Changing a nanobody against the UPF0235 protein AMJ59_06245

The surface this nanobody covered lay mostly near the C-terminus of its target, the UPF0235 protein AMJ59_06245 from Gammaproteobacteria bacterium SG8_31. It comprised loops and a short helix, mixing charged and hydrophobic side chains, together with a strand and turn near the N-terminus. All structures and binding outcomes here were computed by a prediction model, and none was measured in the laboratory.

Target sequence: MTGGGPCRWRGEALVCELRVQPRGGRDQFSGRIGNRVKVRIGCAPVDGAANDALMRFLADSFGVTRAHIRLVAGHKGRNKTVEIISPRKIPAEIRDCVDN

Starting nanobody: QVQLVESGGGLVQPRGSLRLSCAASGFTSPPLIMSWYRQAPGKEREMVSTILILSGSTNYSDSVKGRFTISRDNAKNTVYLHMNSLKPEDTAVYYCNAQSKYEEPWGQGTQVTVSS

Backbone model:
Amino acid sequence: MTGGGPCRWRGEALVCELRVQPRGGRDQFSGRIGNRVKVRIGCAPVDGAANDALMRFLADSFGVTRAHIRLVAGHKGRNKTVEIISPRKIPAEIRDCVDN
Amino acid sequence: QVQLVESGGGLVQPRGSLRLSCAASGFTSPPLIMSWYRQAPGKEREMVSTILILSGSTNYSDSVKGRFTISRDNAKNTVYLHMNSLKPEDTAVYYCNAQSKYEEPWGQGTQVTVSS
């Protein structure tokens, strides 16, 4: 799972390895750390609200609904694996992180 | 240089059909997603259809599902929008878009007009 870049295709899903940085500022992609895309989420520290905010941010960013975003791993930590099913767009900030 | 060139627009009767083409050239890395958007006068540009290049998986807006089909000819680097059962509400400028690692070009647009 860690070969290549932090985002890879699995069928119609884009599987992304993320490092979530809660609190401070607006929701945004904020670069790369190791083989993970950094994601800043502006709400409270890691808890249920932070995961919900992350899912909403990802849905908006990839042009899909929440139903198309699945948290595969990392429910309680900052390192997360997510699936984005059938993305309609890929945020410009992370396109170079996507393996072909 | 990166280019997307649309063609195939025109004037068509209701319940008619058209095929739009979008020829892609000059990309430094292969497109990840190619899409059709449309913009009617006084409205915001809206997504019509997308295709994931690697898997061939497609997506459609609710307003066109069952009537429009997106496809790609990999050998020709061309994406098509097959439009059937056209309605006056489909009247718009249709734009092709692609997203690669480093480029997000738009085509010039092609006018589709559905009249009674």

Residues are numbered sequentially along each chain, without an antibody numbering scheme. Each candidate was made from the working design, the best so far, and compared with it.

The first candidate was p.Ser57Pro, in CDR2, where serine hydrogen-bonded to the target's Glu12. Swapping in proline was predicted to leave a weaker binder. Pro57 rested against Glu12 without that bond, and the binder's Leu52 and Leu32 lost touch with the target's Glu12 and Ile90, respectively. Proline's rigid ring may have shifted the loop.

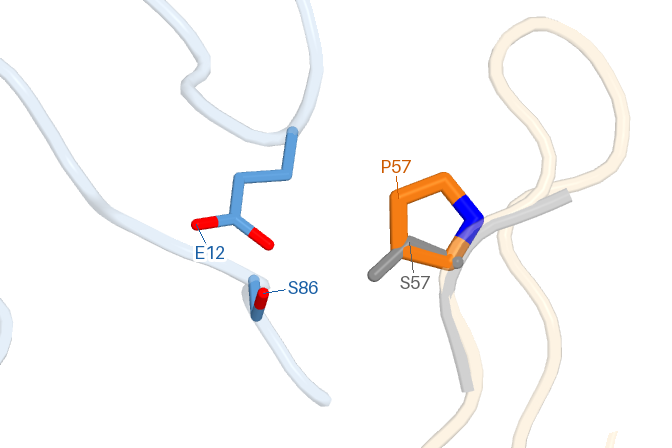
The change p.Ser57Pro beside the target's Glu12 and Ser86, with the old side chain gray, the new one orange and target residues blue. Throughout, dashed lines are the polar contacts of just the one model drawn; the text goes by what most predictions agree on, which may be fewer bonds.

In CDR3, p.Gln99Trp replaced a glutamine that lay against the target's Lys89 and Arg95 and hydrogen-bonded to the backbone of Ile90. The candidate showed a large loss in predicted affinity. It could not be placed reliably on the target, perhaps because the bulky indole could neither fit there nor reproduce the amide's bond.

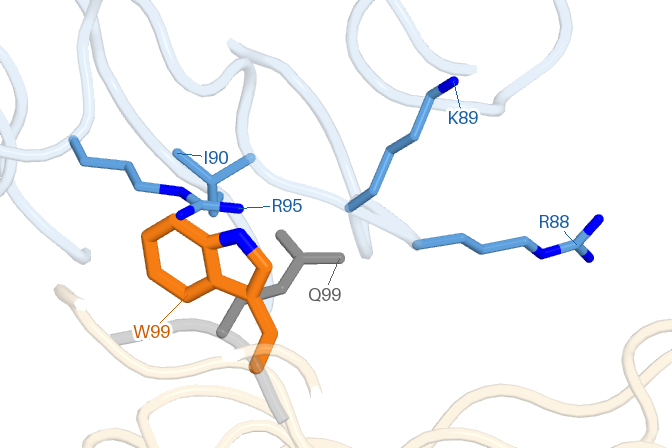
The change p.Gln99Trp with the target's Arg88, Lys89, Ile90 and Arg95.

Nearby, p.Tyr102Asn altered a residue that only grazed the target's Asp96. Put simply, it made the modelled binder stick less tightly. Asn102 had no lasting contact, and the binder's Lys101 came away from Asp96, suggesting that the tyrosine had helped position its neighbour.

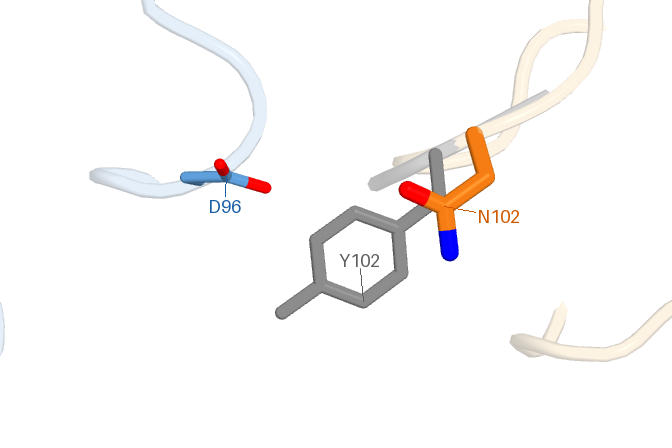
The change p.Tyr102Asn near the target's Asp96.

The candidate p.Ser57Thr + p.Asn59Ser changed two CDR2 residues: the serine bonded to the target's Glu12, and an asparagine that brushed its Ser86 and Arg88. With both in place, predicted binding was stronger, and this became the working design. Thr57 leaned on Glu12, while Ser59 only skimmed Arg88. Threonine may have added packing without proline's constraint, but neither change was tested alone.

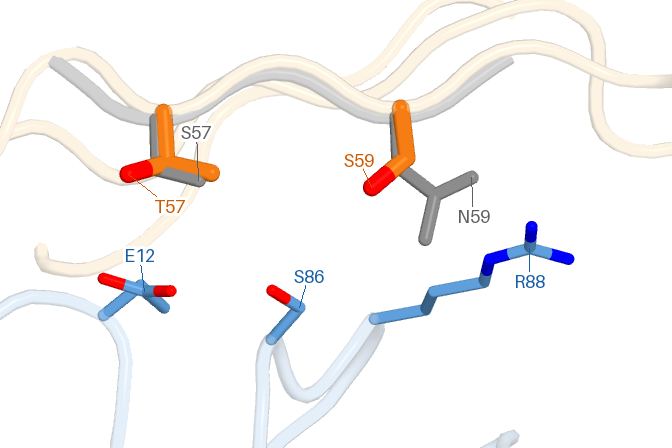
The changes p.Ser57Thr + p.Asn59Ser with the target's Glu12, Ser86 and Arg88.

Next came p.Ser35Tyr + p.Lys101Gln. Ser35, in CDR1, scarcely reached the target's Arg88, while Lys101 lay on its Asp96 and hydrogen-bonded to the backbone of Val98. Computed binding decreased sharply, and no dependable complex emerged. Crowding by tyrosine or the loss of a positive charge near aspartate could have been responsible.

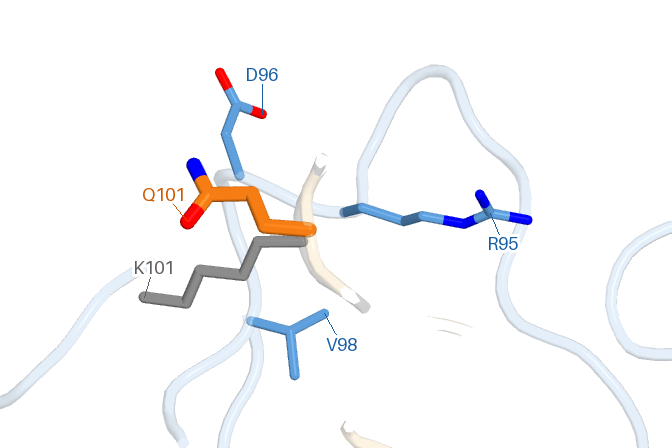
The change p.Lys101Gln with the target's Arg95, Asp96 and Val98.

In p.Thr50Phe + p.Glu104Met, the CDR2 threonine lightly touched the target's Pro87 and Arg88, and the CDR3 glutamate formed a salt bridge with its Arg95. Predicted affinity was far lower than for the working design, and the binding position was uncertain. Methionine could not form the salt bridge, and phenylalanine may have been too large.

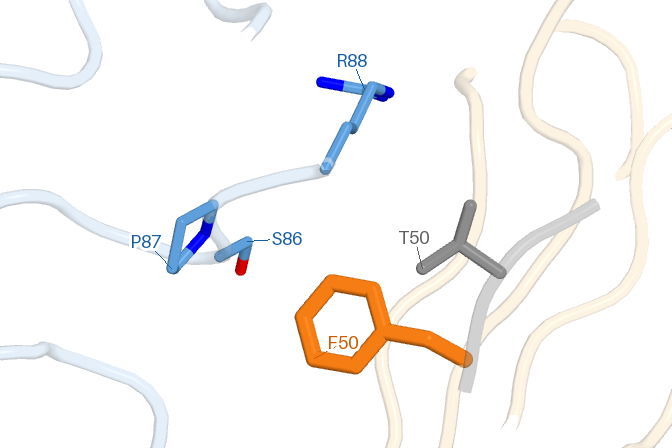
The change p.Thr50Phe with the target's Ser86, Pro87 and Arg88.

The pair p.Ser35Arg + p.Leu52Tyr replaced the serine near the target's Arg88 and a CDR2 leucine nestled against its Trp9, Glu12 and Pro87. These swaps were expected to leave a much weaker binder, and the model found no convincing arrangement. Like tyrosine before it, arginine may have overfilled position 35, though Tyr52 could equally have spoiled leucine's fit.

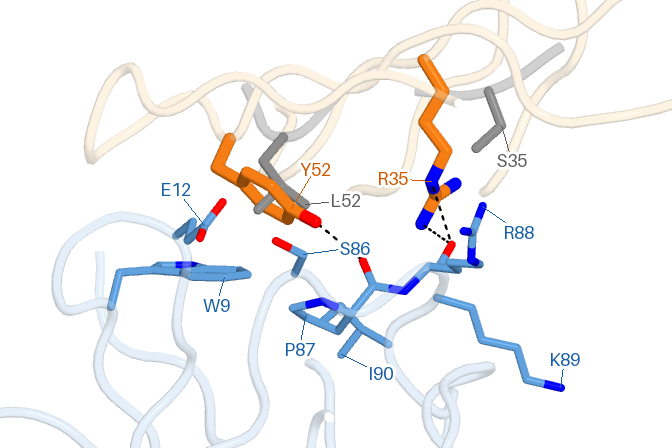
The changes p.Ser35Arg + p.Leu52Tyr with target residues including Trp9, Glu12, Pro87 and Arg88.

In CDR1, p.Leu32Gly changed a residue that sat on the target's Ile90 and Val98. The result was a large loss in computed affinity, with no reliable placement. Glycine has no side chain to cover those hydrophobic residues, so this single change suggested that the leucine was an anchor.

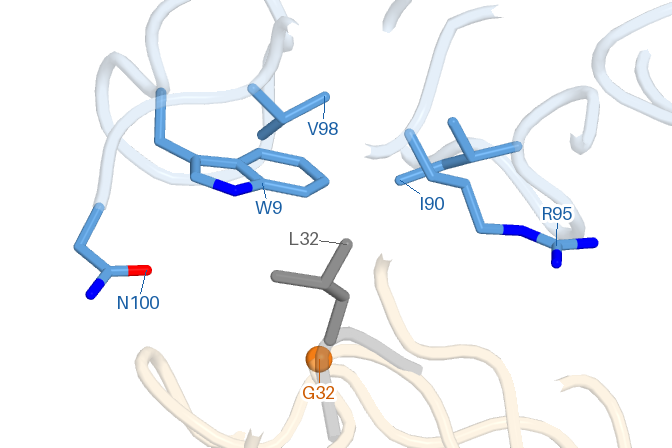
The change p.Leu32Gly, laid onto the earlier design's pose, with target residues including Trp9, Ile90 and Val98.

The candidate p.Leu32Glu + p.Leu54Val altered that same leucine and another, in CDR2, that rested on the target's Trp9. It was predicted to stick far less tightly. Glu32 only brushed the target's Trp9, Ile90, Val98 and Asn100, Val54 made no persistent contact, and the binder's Gln99 lost its hold on the target's Arg95. A carboxylate probably suited the hydrophobic patch poorly, and valine may have been too short.

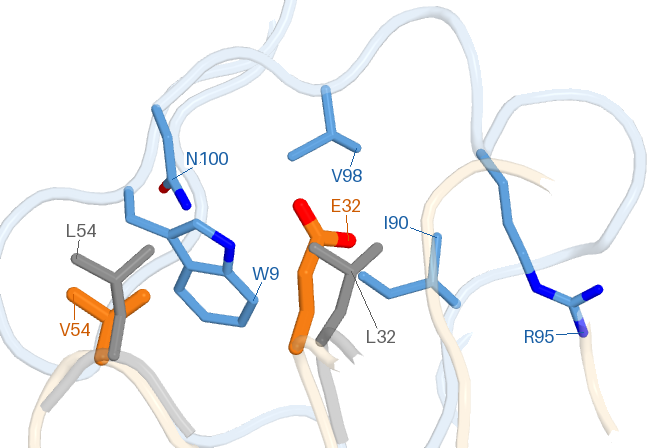
The changes p.Leu32Glu + p.Leu54Val with target residues including Trp9, Ile90 and Val98.

Then came p.Ile33Tyr + p.Leu54Met. Ile33, in CDR1, lay against the target's Lys89 and Ile90, and Leu54 against its Trp9. With these changes, modelled binding was much weaker and the complex was poorly defined. Tyrosine's extra bulk seemed the likelier cause, although methionine could not be excluded.

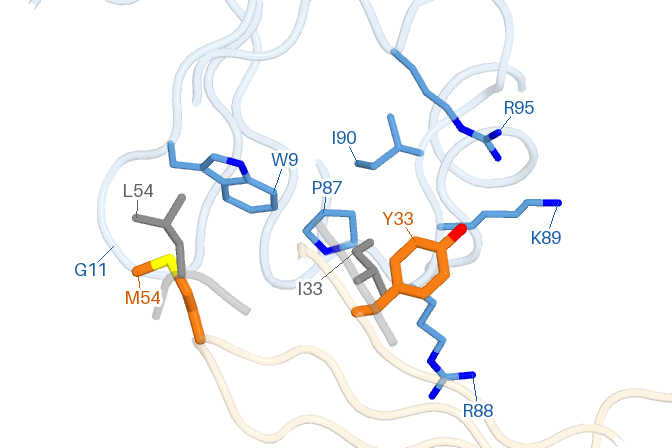
The changes p.Ile33Tyr + p.Leu54Met with target residues including Trp9, Lys89 and Ile90.

In p.Ser59Tyr + p.Lys101Ile, the serine just reached the target's Arg88, while the lysine contacted its Asp96 and the Val98 backbone. Predicted binding decreased steeply, leaving no trustworthy structure. Isoleucine's side chain could offer no hydrogen bond, but the larger residue at 59 may also have interfered.

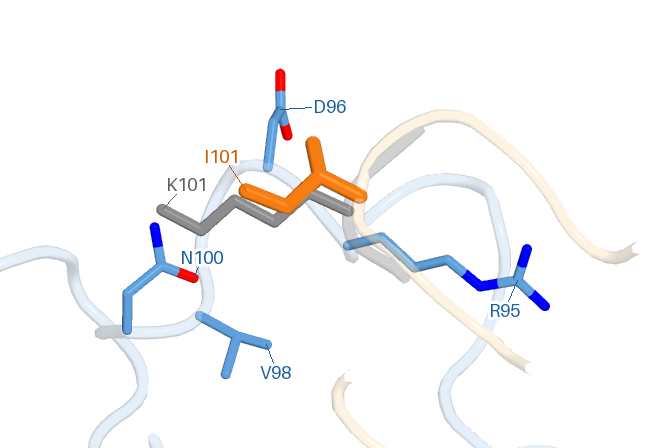
The change p.Lys101Ile with the target's Arg95, Asp96, Val98 and Asn100.

The change p.Leu32Phe again concerned the leucine on the target's Ile90 and Val98. Computed affinity was higher, and this became the working design. Phe32 contacted the target's Trp9, Val98 and Asn100, and the binder's Lys101 gained a salt bridge to the target's Asp99. The aromatic ring probably covered more of the patch that glycine and glutamate had served poorly.

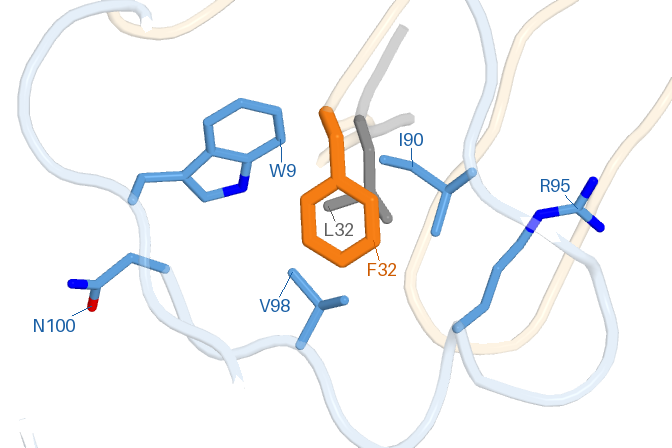
The change p.Leu32Phe with target residues including Trp9, Ile90, Val98 and Asn100.

The candidate p.Phe32Leu + p.Glu104Tyr exchanged that ring, which lay on the target's Trp9, Val98 and Asn100, and the glutamate paired with its Arg95. The swaps were predicted to leave a far weaker binder, with no credible binding position. Since Leu32 had supported a defined complex in this same background, the change at 104 probably did most of the damage.

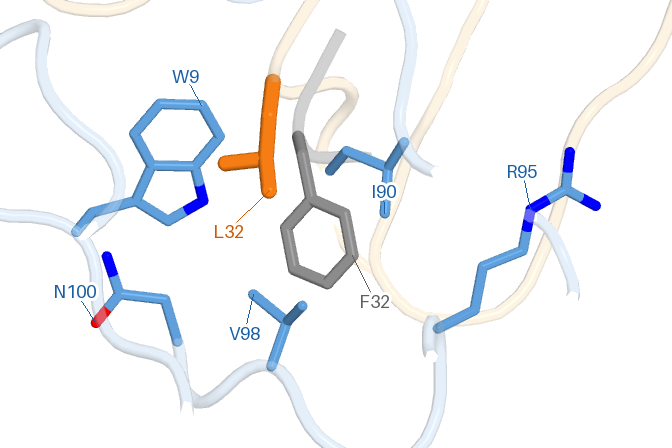
The change p.Phe32Leu with target residues including Trp9, Val98 and Asn100.

In p.Leu54Phe + p.Lys101Gln, the leucine touched the target's Trp9 and Asn100, and the lysine met its Asp96 and formed the salt bridge with Asp99. This candidate showed a loss in predicted affinity. Phe54 kept leucine's partners, while Gln101 stayed on Asp96 and hydrogen-bonded to the Asp96 and Val98 backbones. The salt bridge was gone, and the binder's Gln99 no longer lay against the target's Arg95. Either loss might have outweighed the new bonds.

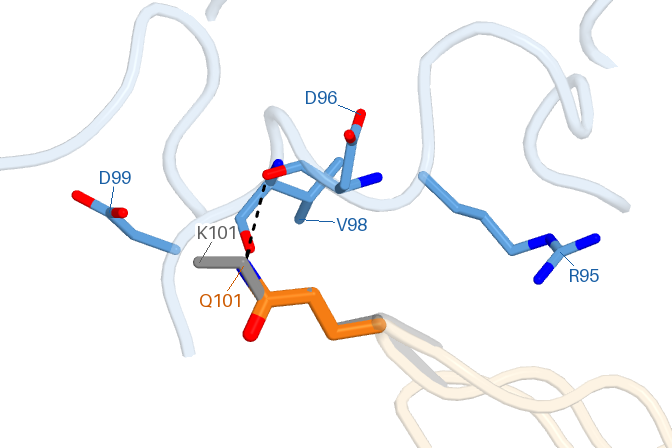
The change p.Lys101Gln with the target's Arg95, Asp96, Val98 and Asp99.

The pair p.Ile33Leu + p.Leu54Lys replaced the isoleucine on the target's Lys89 and Ile90 and the leucine on its Trp9 and Asn100. The modelled binder stuck more tightly and became the working design. Leu33 kept isoleucine's partners, and Lys54 hydrogen-bonded to the Asn100 backbone. The binder's Phe32 gained contacts with the target's Ile90 and Arg95, although Lys101 lost its salt bridge. The new bond or a better-seated ring may have helped, but the two changes were not separated.

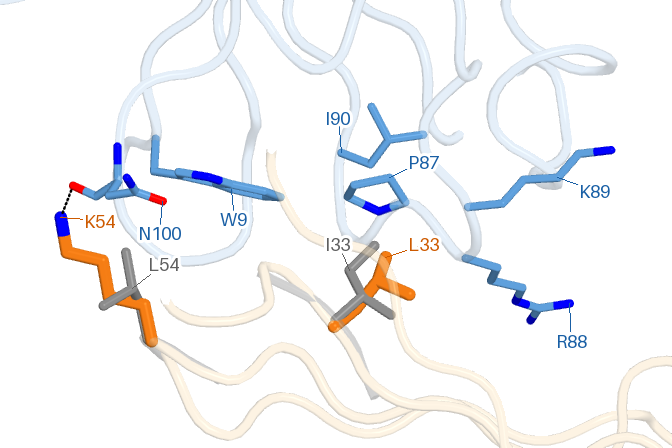
The changes p.Ile33Leu + p.Leu54Lys with target residues including Trp9, Lys89, Ile90 and Asn100.

In p.Leu52Lys + p.Lys54Thr, the leucine lay among the target's Trp9, Glu12 and Pro87, and the lysine reached the backbone of its Asn100. With both changes in place, predicted binding was much weaker and the placement unreliable. Lysine may have fitted leucine's site poorly despite the nearby glutamate, and threonine was probably too short to reach Asn100.

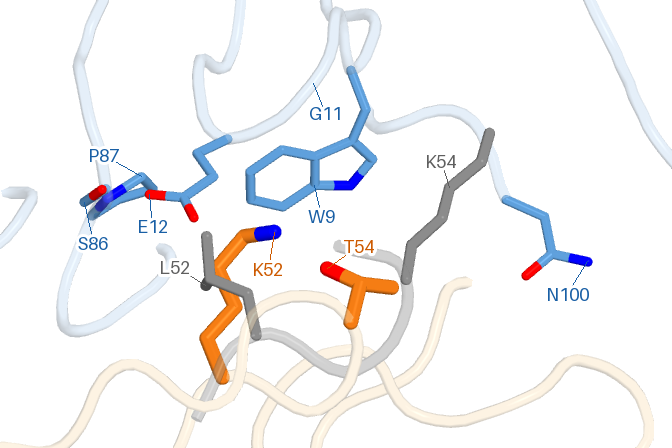
The changes p.Leu52Lys + p.Lys54Thr with target residues including Trp9, Glu12, Pro87 and Asn100.

The candidate p.Lys101Tyr + p.Glu104Trp changed the CDR3 residues facing the target's Asp96 and Arg95, respectively. Computed binding decreased greatly, and no well-defined complex formed. Two bulky, uncharged rings had probably removed the charge complementarity along this helix.

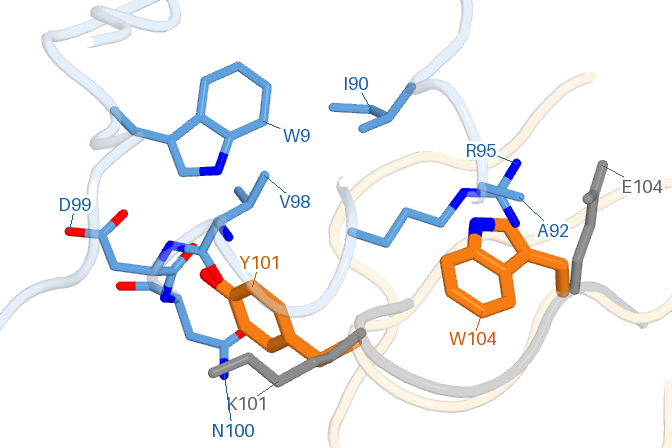
The changes p.Lys101Tyr + p.Glu104Trp, laid onto the earlier design's pose, with target residues including Arg95, Val98 and Asp99.

The best design overall carried p.Leu32Phe + p.Ile33Leu + p.Leu54Lys + p.Ser57Thr + p.Asn59Ser. It was predicted to bind far better than the starting nanobody, with a confidently modelled interface.

Final nanobody: QVQLVESGGGLVQPRGSLRLSCAASGFTSPPFLMSWYRQAPGKEREMVSTILIKSGTTSYSDSVKGRFTISRDNAKNTVYLHMNSLKPEDTAVYYCNAQSKYEEPWGQGTQVTVSS

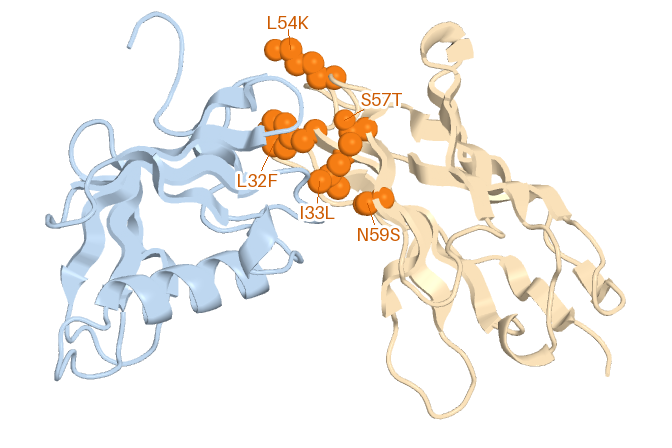
The whole final complex, with the target pale blue, the binder pale orange and side chains that differ from the start as orange spheres.

The predictions favored a large hydrophobic residue at binder position 32, best phenylalanine among those tried, over the target's Trp9, Ile90, Arg95 and Val98. Beside it they favored aliphatic side chains: Leu33 against the target's Lys89 and Ile90, and Leu52 against its Trp9, Glu12 and Pro87. The binder's Met47 and Thr50 covered the target's Arg88. At the edge, Lys54 reached the target's Asn100 backbone and Thr57 met its Glu12, though each arrived with another change.

In CDR3, the predictions favored keeping Gln99 for the target's Ile90 backbone, Lys101 and Tyr102 near its Asp96, and Glu104 for the salt bridge with its Arg95. They disfavored glycine at 32, proline at 57, asparagine at 102 and tryptophan at 99. On the less direct evidence of paired changes, they also argued against an acid at 32, bulky additions at 33, 35, 50, 52 or 59, and removing the charge at 101 or 104.